The target is phosphoenolpyruvate carboxylase from Gammaproteobacteria, possibly just one domain of the enzyme. The site combines strands, loops and a helical surface, and a 63-residue minibinder meets it with two helices.

Target sequence: MSSCGKPLYACYQSLVACGNGIIANGQLLDTLRRVRCFGVPLVRIDVRQESTRHTEAIAELTRYLGLGDYESWSEADKQAFLIRELNSKRPLVPLQWQPSADTQEVLETCRVIAEAPQGSIAAYVISMARTPSDVLAVHLLLKEAGCPFALPVAPLFETLDDLNNADDVMTQLLNIDWYRGFIQGKQMG

Starting binder: GDDDDEDAWRFIEVILTIMFEHFLRRAADEGSPEEREELYEAAKRRFRRFLARLRDFFRRRSH

Modelled complex:
């Protein structure tokens, strides 16, 4: 009778032991109870990163390629660039490029994700996100790493006022043809 | 089709769940138990409205 909770507890210990403290807060037990009650997969890992890491990595790349400084571009120009590259069949990242350590870590994180079994990584979570381009940037980096599955990218918002911004960001993403195709399983790059 | 919209909704539902749980965790760090309950109910109402707008969006796109 009392053993029905032991598989869930072992899963919790495995998540903590792996050091992937994706839900390293007071919410993990509530999440585990939801999994038990609703049959959601027990082993899920979220990747977590600040939005600026992706912006800086892409800016380093656009400078290297002679395309300009991505970080200084308007949101419209960032989106146009990202959408163009997401639709492209040509790789953007050159094989000979030796980026800074910070950018290399971002690229390697995406490479590890791309090589992971499907379903083992539940989402890519970005903090400090403000704009649709912050979400699209992660998708571009995952595409360049060869990610073979559609990974959700979740921007985080801290306040009730921020939730209005979340609504705007998600609505704008849904109005981008590439993004709609992607979440419907039609755009895999 | 309808299967494509269902896949898209499931994708978005993961994102919204992560956003909602994160917000609740941040909101629960402050105030009295009564204030936290009020914030929780306010957040639930905001997310329900957000979900309703997205479902309307998918309904319109399926026509």
């Amino acid at each position: 009778m009392s053993s029905c909770g032991k598989p869930l507890y072992a899963c919790y210990q495995s998540l903590v032991a792996c050091g992937n403290g994706i839900i390293a807060n007071g919410q993990l037990l509530d999440t585990l109870r939801r999994v038990r009650c609703f049959g959601v997969p027990l082993v899920r890992i979220d990747v977590r990163q600040e939005s600026t890491r992706h912006t800086e990595a892409i800016a380093e790349l656009t400078r290297y390629l002679g395309l300009g400084d991505y970080e200084s571009w308007s949101e419209a120009d960032k989106q146009a660039f990202l959408i163009r590259e997401l639709n492209s069949k040509r790789p953007l990242v050159p094989l000979q490029w030796q980026p800074s350590a910070d950018t290399q870590e971002v690229l390697e994180t995406c490479r590890v994700i791309a090589e992971a079994p499907q379903g083992s990584i539940a989402a890519y979570v970005i903090s400090m996100a403000r704009t649709p381009s912050d979400v699209l940037a992660v998708h571009l980096l995952l595409k360049e790493a060869g990610c073979p599955f559609a990974l959700p990218v979740a921007p985080l918002f801290e306040t009730l006022d921020d939730l209005n911004n979340a609504d705007d960001v998600m609505t704008q993403l849904l109005n981008i043809d590439w993004y709609r195709g992607f979440i419907q399983g039609k755009q895999m790059g | 089709g309808d299967d494509d919209d269902e896949d898209a909704w499931r994708f978005i539902e993961v994102i919204l769940t992560i956003m909602f749980e994160h917000f609740l965790r941040r909101a629960a760090d402050e105030g009295s138990p009564e204030e936290r309950e009020e914030l929780y109910e306010a957040a639930k109402r905001r997310f329900r409205r957000f979900l309703a707008r997205l479902r309307d969006f998918f309904r319109r796109r399926s026509h």

Every structure and every effect on binding here is computed, not measured. Swaps are always in the binder, and each candidate is built from and compared with the current lead, initially the starting design. Residues numbered above 63 belong to the target; lower numbers are the binder's unless marked otherwise.

Problem: Binder A42 rests on target L160, while L54 grazes L174. Would A42R/L54S be expected to hurt binding?

Solution: No, the prediction shows no real effect, and the lead stays. R42 only brushes L163, and S54 still grazes L174. Both positions seem peripheral in this pose, though opposing effects could cancel.

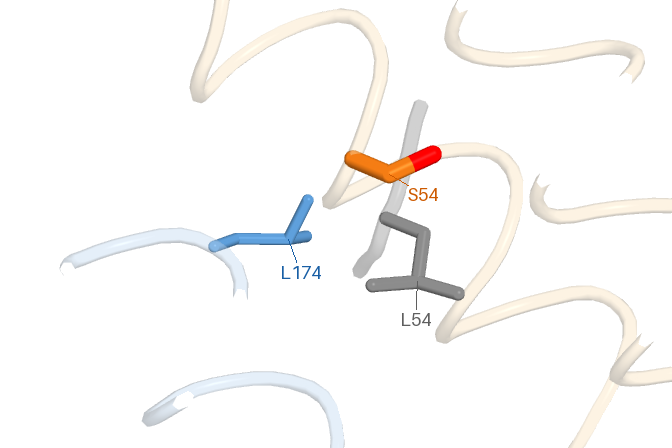
L54S near target L174, with the old side chain gray, the new one orange and target residues blue. The close-ups each come from a single predicted structure, whose polar contacts are dashed; the discussion ignores those that don't recur across predictions.

Problem: H22 lies against target L156 and hydrogen-bonds to E158. F58 skims L174, and R61 presses on the like-charged R180. Does H22E/F58L/R61K improve predicted recognition?

Solution: Yes, predicted recognition improves, and this becomes the current lead. E22 forms a salt bridge with target R48, despite the nearby target D46. K61 hydrogen-bonds to N175 while staying close to R180, and L58 remains marginal. The new polar pairings plausibly help, but no swap can be credited alone.

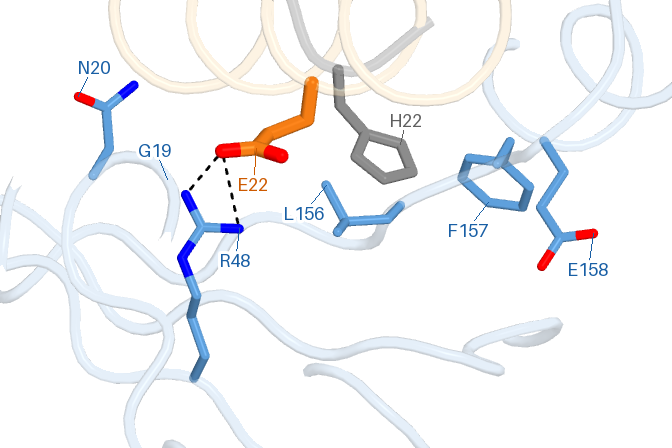
H22E among target R48, L156 and E158.

Problem: I18 sits on target A154, R46 touches L163 and hydrogen-bonds to N164 and the L160 backbone, and L58 grazes L174 and R180. Does I18E/R46K/L58I outperform the lead in modelled binding?

Solution: No, it is predicted to underperform. E18 moves to A123 and comes close to target D46, K46 loses the backbone bond, and I58 makes no lasting contact. Putting an acid on a nonpolar patch beside another acid is a likely cost.

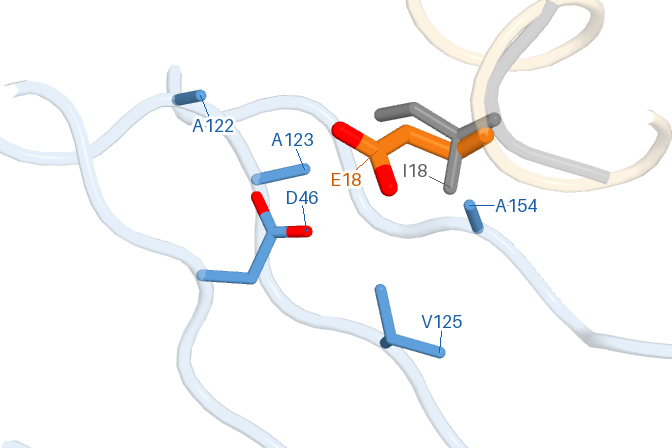
I18E with target D46, A123 and A154.

Problem: A8 nestles against target I183, D7 brushes the same residue, and A43 skims L160. Is predicted binding preserved, improved or reduced following D7N/A8K/A43V?

Solution: Greatly reduced, and the model cannot place the binder reliably. With no contacts to read, one guess is that a long, charged lysine cannot fit where alanine meets I183.

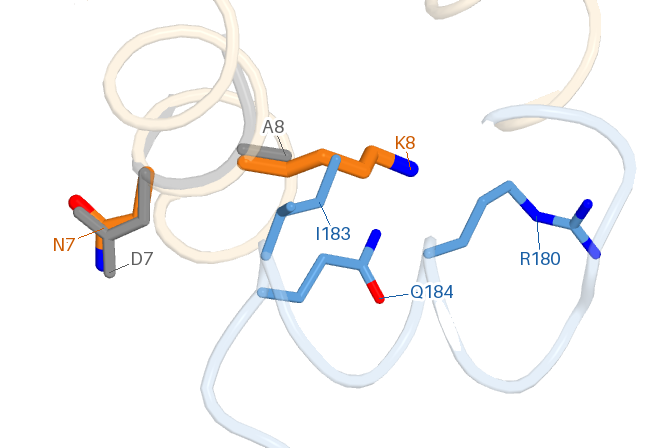
A8K/D7N overlaid on the lead's pose near target R180, I183 and Q184.

Problem: F11 lies among target A150, P152, F182 and I183, and F47 touches L163. Would F11L/F47Y hurt the modelled grip on the target?

Solution: Yes, it is predicted to hurt. L11 no longer reaches A150, and Y47 loses steady contact with the target. Leucine probably fills its hollow less fully, while tyrosine's hydroxyl may suit the nonpolar surroundings poorly.

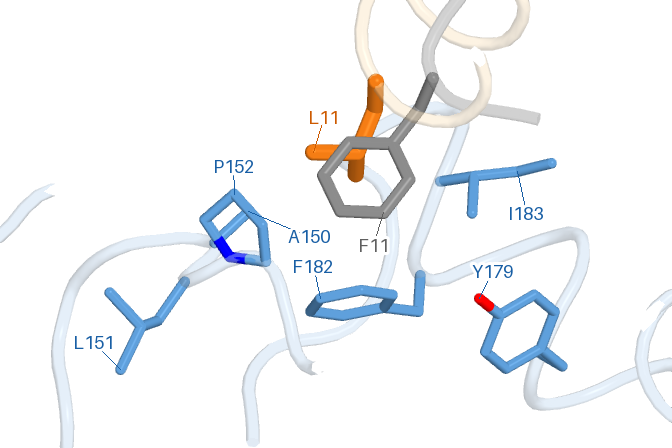
F11L beside target A150, P152, F182 and I183.

Problem: I15 contacts target P152, A154 and M170, F23 covers E158, T159 and L160, and A43 grazes L160. Does I15L/F23L/A43S confer better computed recognition?

Solution: No, computed recognition worsens sharply, leaving no trustworthy pose. Leucine keeps positions 15 and 23 hydrophobic, so shape may matter too: it branches differently from isoleucine and lacks phenylalanine's flat face.

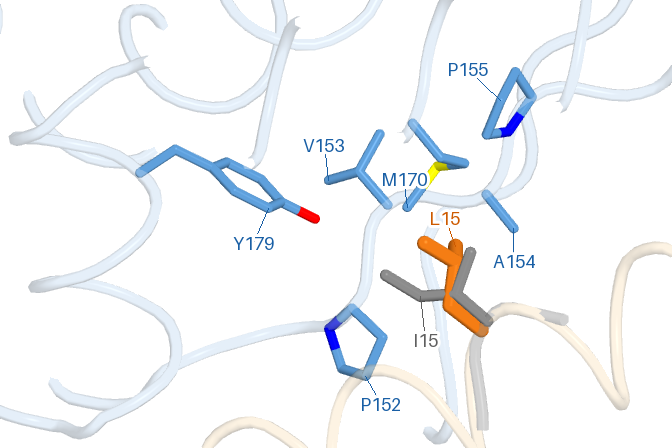
I15L overlaid on the lead's pose near target P152, A154 and M170.

Problem: I12 leans on target L174 and I183, and R25 sits near the like-charged target R48. Is I12M/R25E predicted to outperform the lead?

Solution: No, it falls behind in the prediction. M12 keeps I183 but trades L174 for M170 and Y179, and F47 loses L163. E25 finds no steady partner, so reversing the charge yields no salt bridge. Altered hydrophobic packing may explain the loss.

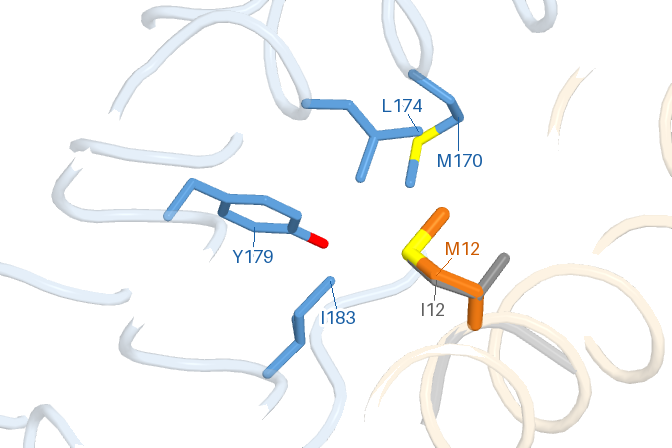
I12M among target M170, L174, Y179 and I183.

Problem: F11 occupies the hollow by target P152 and F182, and I12 touches L174 and I183. Is modelled binding preserved, improved or reduced with F11W/I12L?

Solution: Reduced, according to the model. W11 adds H139, L151 and a hydrogen bond to Y179, while L12 keeps the same partners. The contacts do not explain the decline, a reminder that touching more need not mean fitting better.

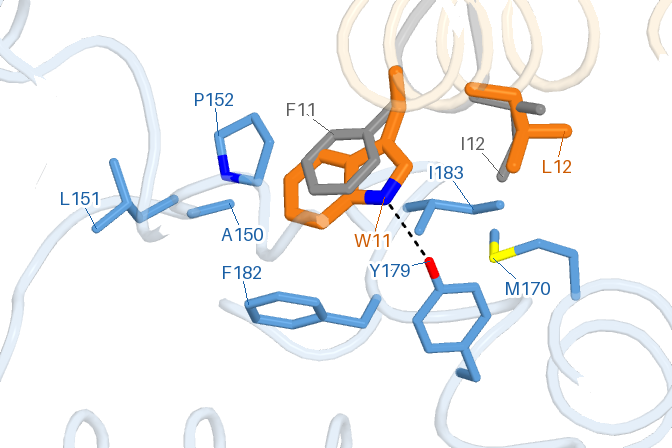
F11W/I12L with target P152, Y179, F182 and I183.

Problem: D5 and D7 lightly touch target Q184 and I183, respectively. R53 forms a salt bridge with D167 and a hydrogen bond to T171. Would D5Q/D7V/R53Y be expected to weaken binding?

Solution: Yes, weaker binding is predicted. V7 settles on Q184, but Q5 has no stable contact and Y53 merely brushes T171. Losing both of arginine's polar links is the likeliest cause.

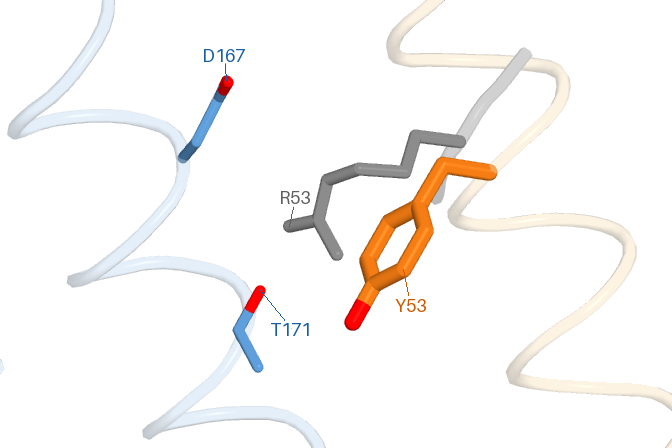
R53Y beside target D167 and T171.

Problem: A8 abuts target I183, R25 is close to target R48, and L39 rests on L160. Does A8Q/R25M/L39M improve predicted recognition?

Solution: No, predicted recognition is far worse, and no dependable pose emerges. A larger residue at position 8 again accompanies a steep drop, which suggests crowding, although the other swaps could contribute.

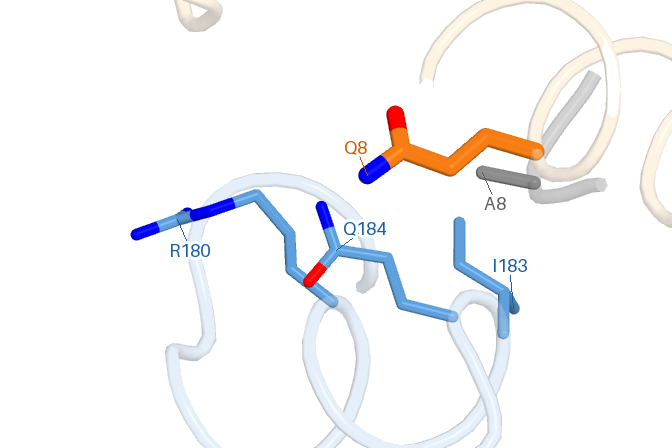
A8Q near target R180, I183 and Q184.

Problem: R46 touches target L163 and hydrogen-bonds to N164 and the L160 backbone. F57 spans T171, L174 and N175. Does R46I/F57V beat the lead at computed binding?

Solution: No, they are predicted to perform alike, so the lead is unchanged. The binder shifts, with I46 against L163 and N164, and V57 touching L174 and bonding to R180 through the backbone. K61 loses its bond to N175, while R49 gains one to N164. The rearrangement may offset what is lost.

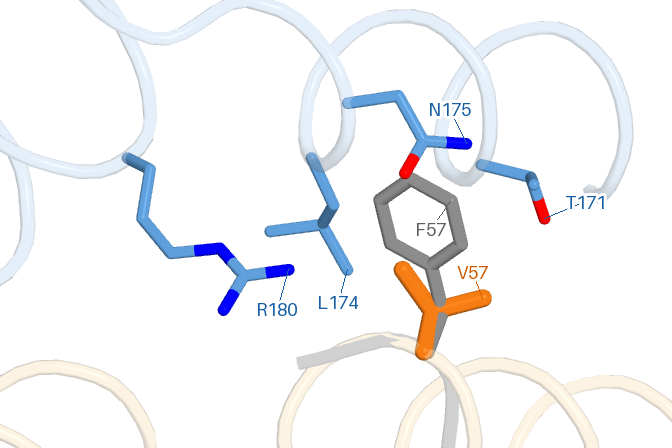
F57V with target T171, L174, N175 and R180, the old binder overlaid on the new pose.

Problem: I18 touches target A154, M19 lies on P155 and F157, and E22 contacts L156 and pairs with target R48. Is predicted binding preserved, improved or reduced after I18K/M19F/E22L?

Solution: Severely reduced, with no convincing placement of the binder. The swaps put a charge on a nonpolar patch, add a rigid ring and remove a salt bridge, any of which could be responsible.

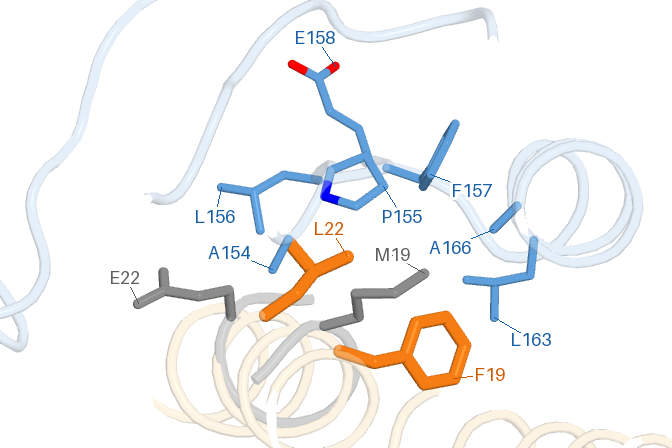
M19F/E22L overlaid on the lead's pose near target P155, L156 and F157.

Problem: D4 touches target Q184 and forms a salt bridge with K186, while F47 contacts L163. Would D4N/F47L hurt binding in the model?

Solution: Yes, it is predicted to hurt badly. Neutral N4 keeps Q184 but loses the salt bridge, and L47 no longer holds L163. L54 also leaves M170, and F57 leaves T171. The loss of a charge pair and looser packing along the second helix may both count.

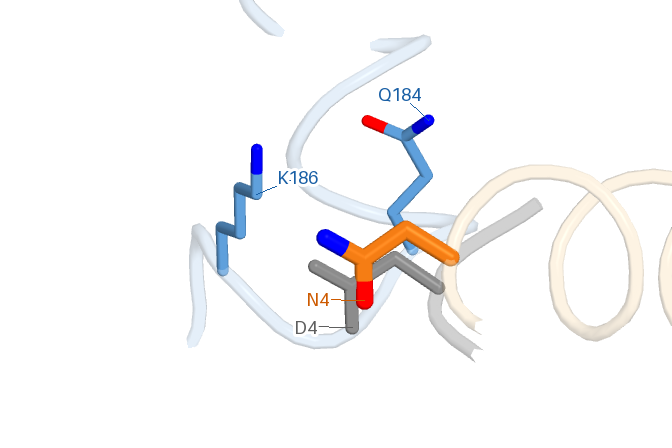
D4N beside target Q184 and K186.

Problem: I18 meets target A154, F23 lies across E158, T159 and L160, and F57 covers T171, L174 and N175. Does I18P/F23M/F57E confer improved modelled recognition?

Solution: No, modelled recognition falls steeply, and the pose is too uncertain to interpret. Proline probably disrupts the first helix, and the interface gives up aromatic rings on both helices.

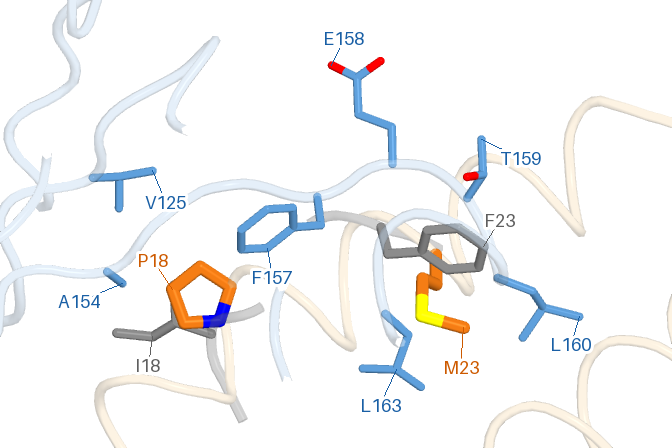
F23M/I18P with target A154, E158, T159 and L160.

Problem: A8 touches target I183, F50 rests on D167, and R53 bonds to D167 and T171. Is A8I/F50Y/R53I expected to outperform the lead?

Solution: No, it is predicted to do much worse, with no reliable pose. Isoleucine at 53 cannot make arginine's polar links. At position 8 it is nonpolar but bulky, which fits the idea of limited room without proving it.

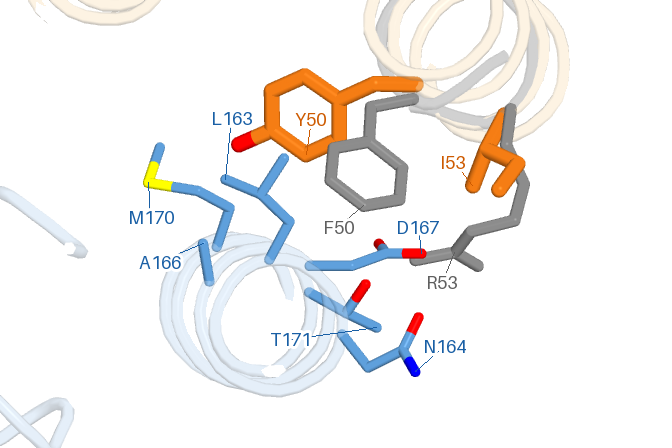
F50Y/R53I overlaid on the lead's pose near target D167 and T171.

Problem: A42 now only grazes target L160, and F50 lies against D167. Is computed binding preserved, improved or reduced following A42R/F50I?

Solution: Improved in the prediction, so this candidate becomes the current lead. R42 rests on L160, I50 reaches L163 as well as D167, and M19 gains M170. Compact isoleucine may seat the helix better, while arginine's long stem can cover leucine. A42R earlier made no net difference alongside L54S, but on another lead, so the credit cannot be divided.

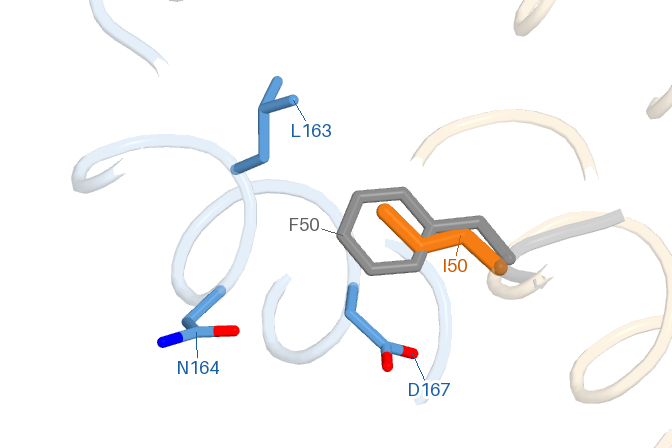
F50I among target L163, N164 and D167.

Problem: D4 pairs with target K186, V14 touches P152, and R26 lies on L156 and forms a salt bridge with E158. Would D4E/V14I/R26H be expected to harm binding?

Solution: No, the model shows little change, and the lead stays. E4 retains the K186 salt bridge and I14 stays on P152. H26 keeps its packing without the E158 salt bridge, suggesting that this pair is dispensable here.

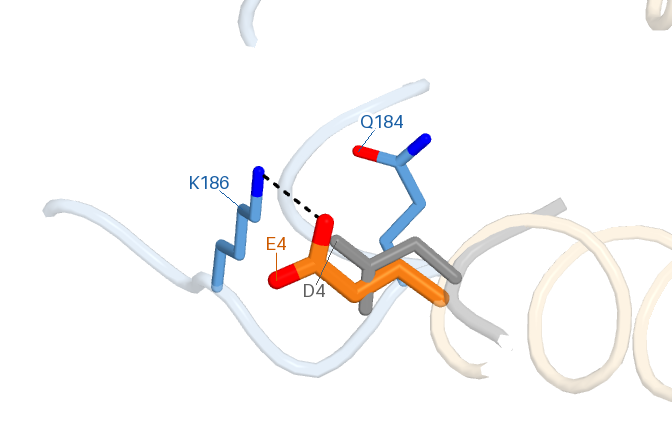
D4E beside target Q184 and K186.

Problem: A8 sits against target I183, L39 against L160, and L54 against M170 and L174. Does A8Q/L39I/L54S improve predicted recognition?

Solution: No, predicted recognition is much poorer. The pose shifts as Q8 contacts I183 and Q184, D4 loses K186, and I12 leaves L174. I39 and S54 keep only glancing contacts. Glutamine may push the first helix out of place, and L54 has more packing to lose than when it was first swapped.

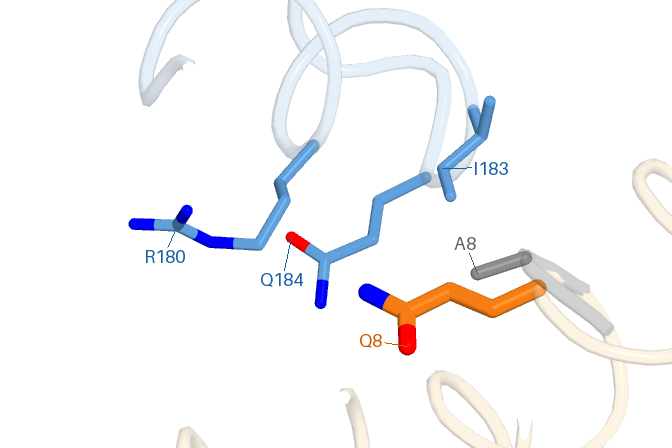
A8Q with target R180, I183 and Q184.

The best design overall carries H22E/F58L/R61K and A42R/F50I. It has a confidently modelled interface and is predicted to bind far better than the start.

Final binder: GDDDDEDAWRFIEVILTIMFEEFLRRAADEGSPEEREELYERAKRRFRRILARLRDFLRRKSH

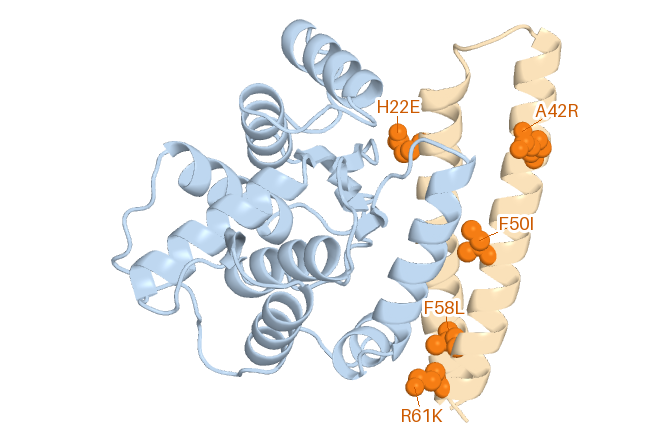
The final complex, with the target pale blue, the binder pale orange and the changed side chains as orange spheres.

What this target wants, as far as the predictions go, is a closely fitted hydrophobic core edged with polar partners. On the first helix they favor small A8 against target I183, F11 by P152 and F182, I12 on L174 and I183, I15 and I18 at A154, M19 by F157, and F23 over E158 to L160. On the second they favor F47 and I50 at target L163, L39 and R42 at L160, and L54 on M170 and L174.

Around that core, the predictions favor an acid at binder position 4 for target K186, glutamate at 22 for target R48, arginine at 53 for D167 and T171, and lysine at 61 for N175. Positions 14, 26, 46 and 57 tolerate some changes. They argue against enlarging position 8, placing a charge or proline at 18, and replacing the phenylalanines at 11, 23 and 47. Because every swap came with others, these preferences remain inferences.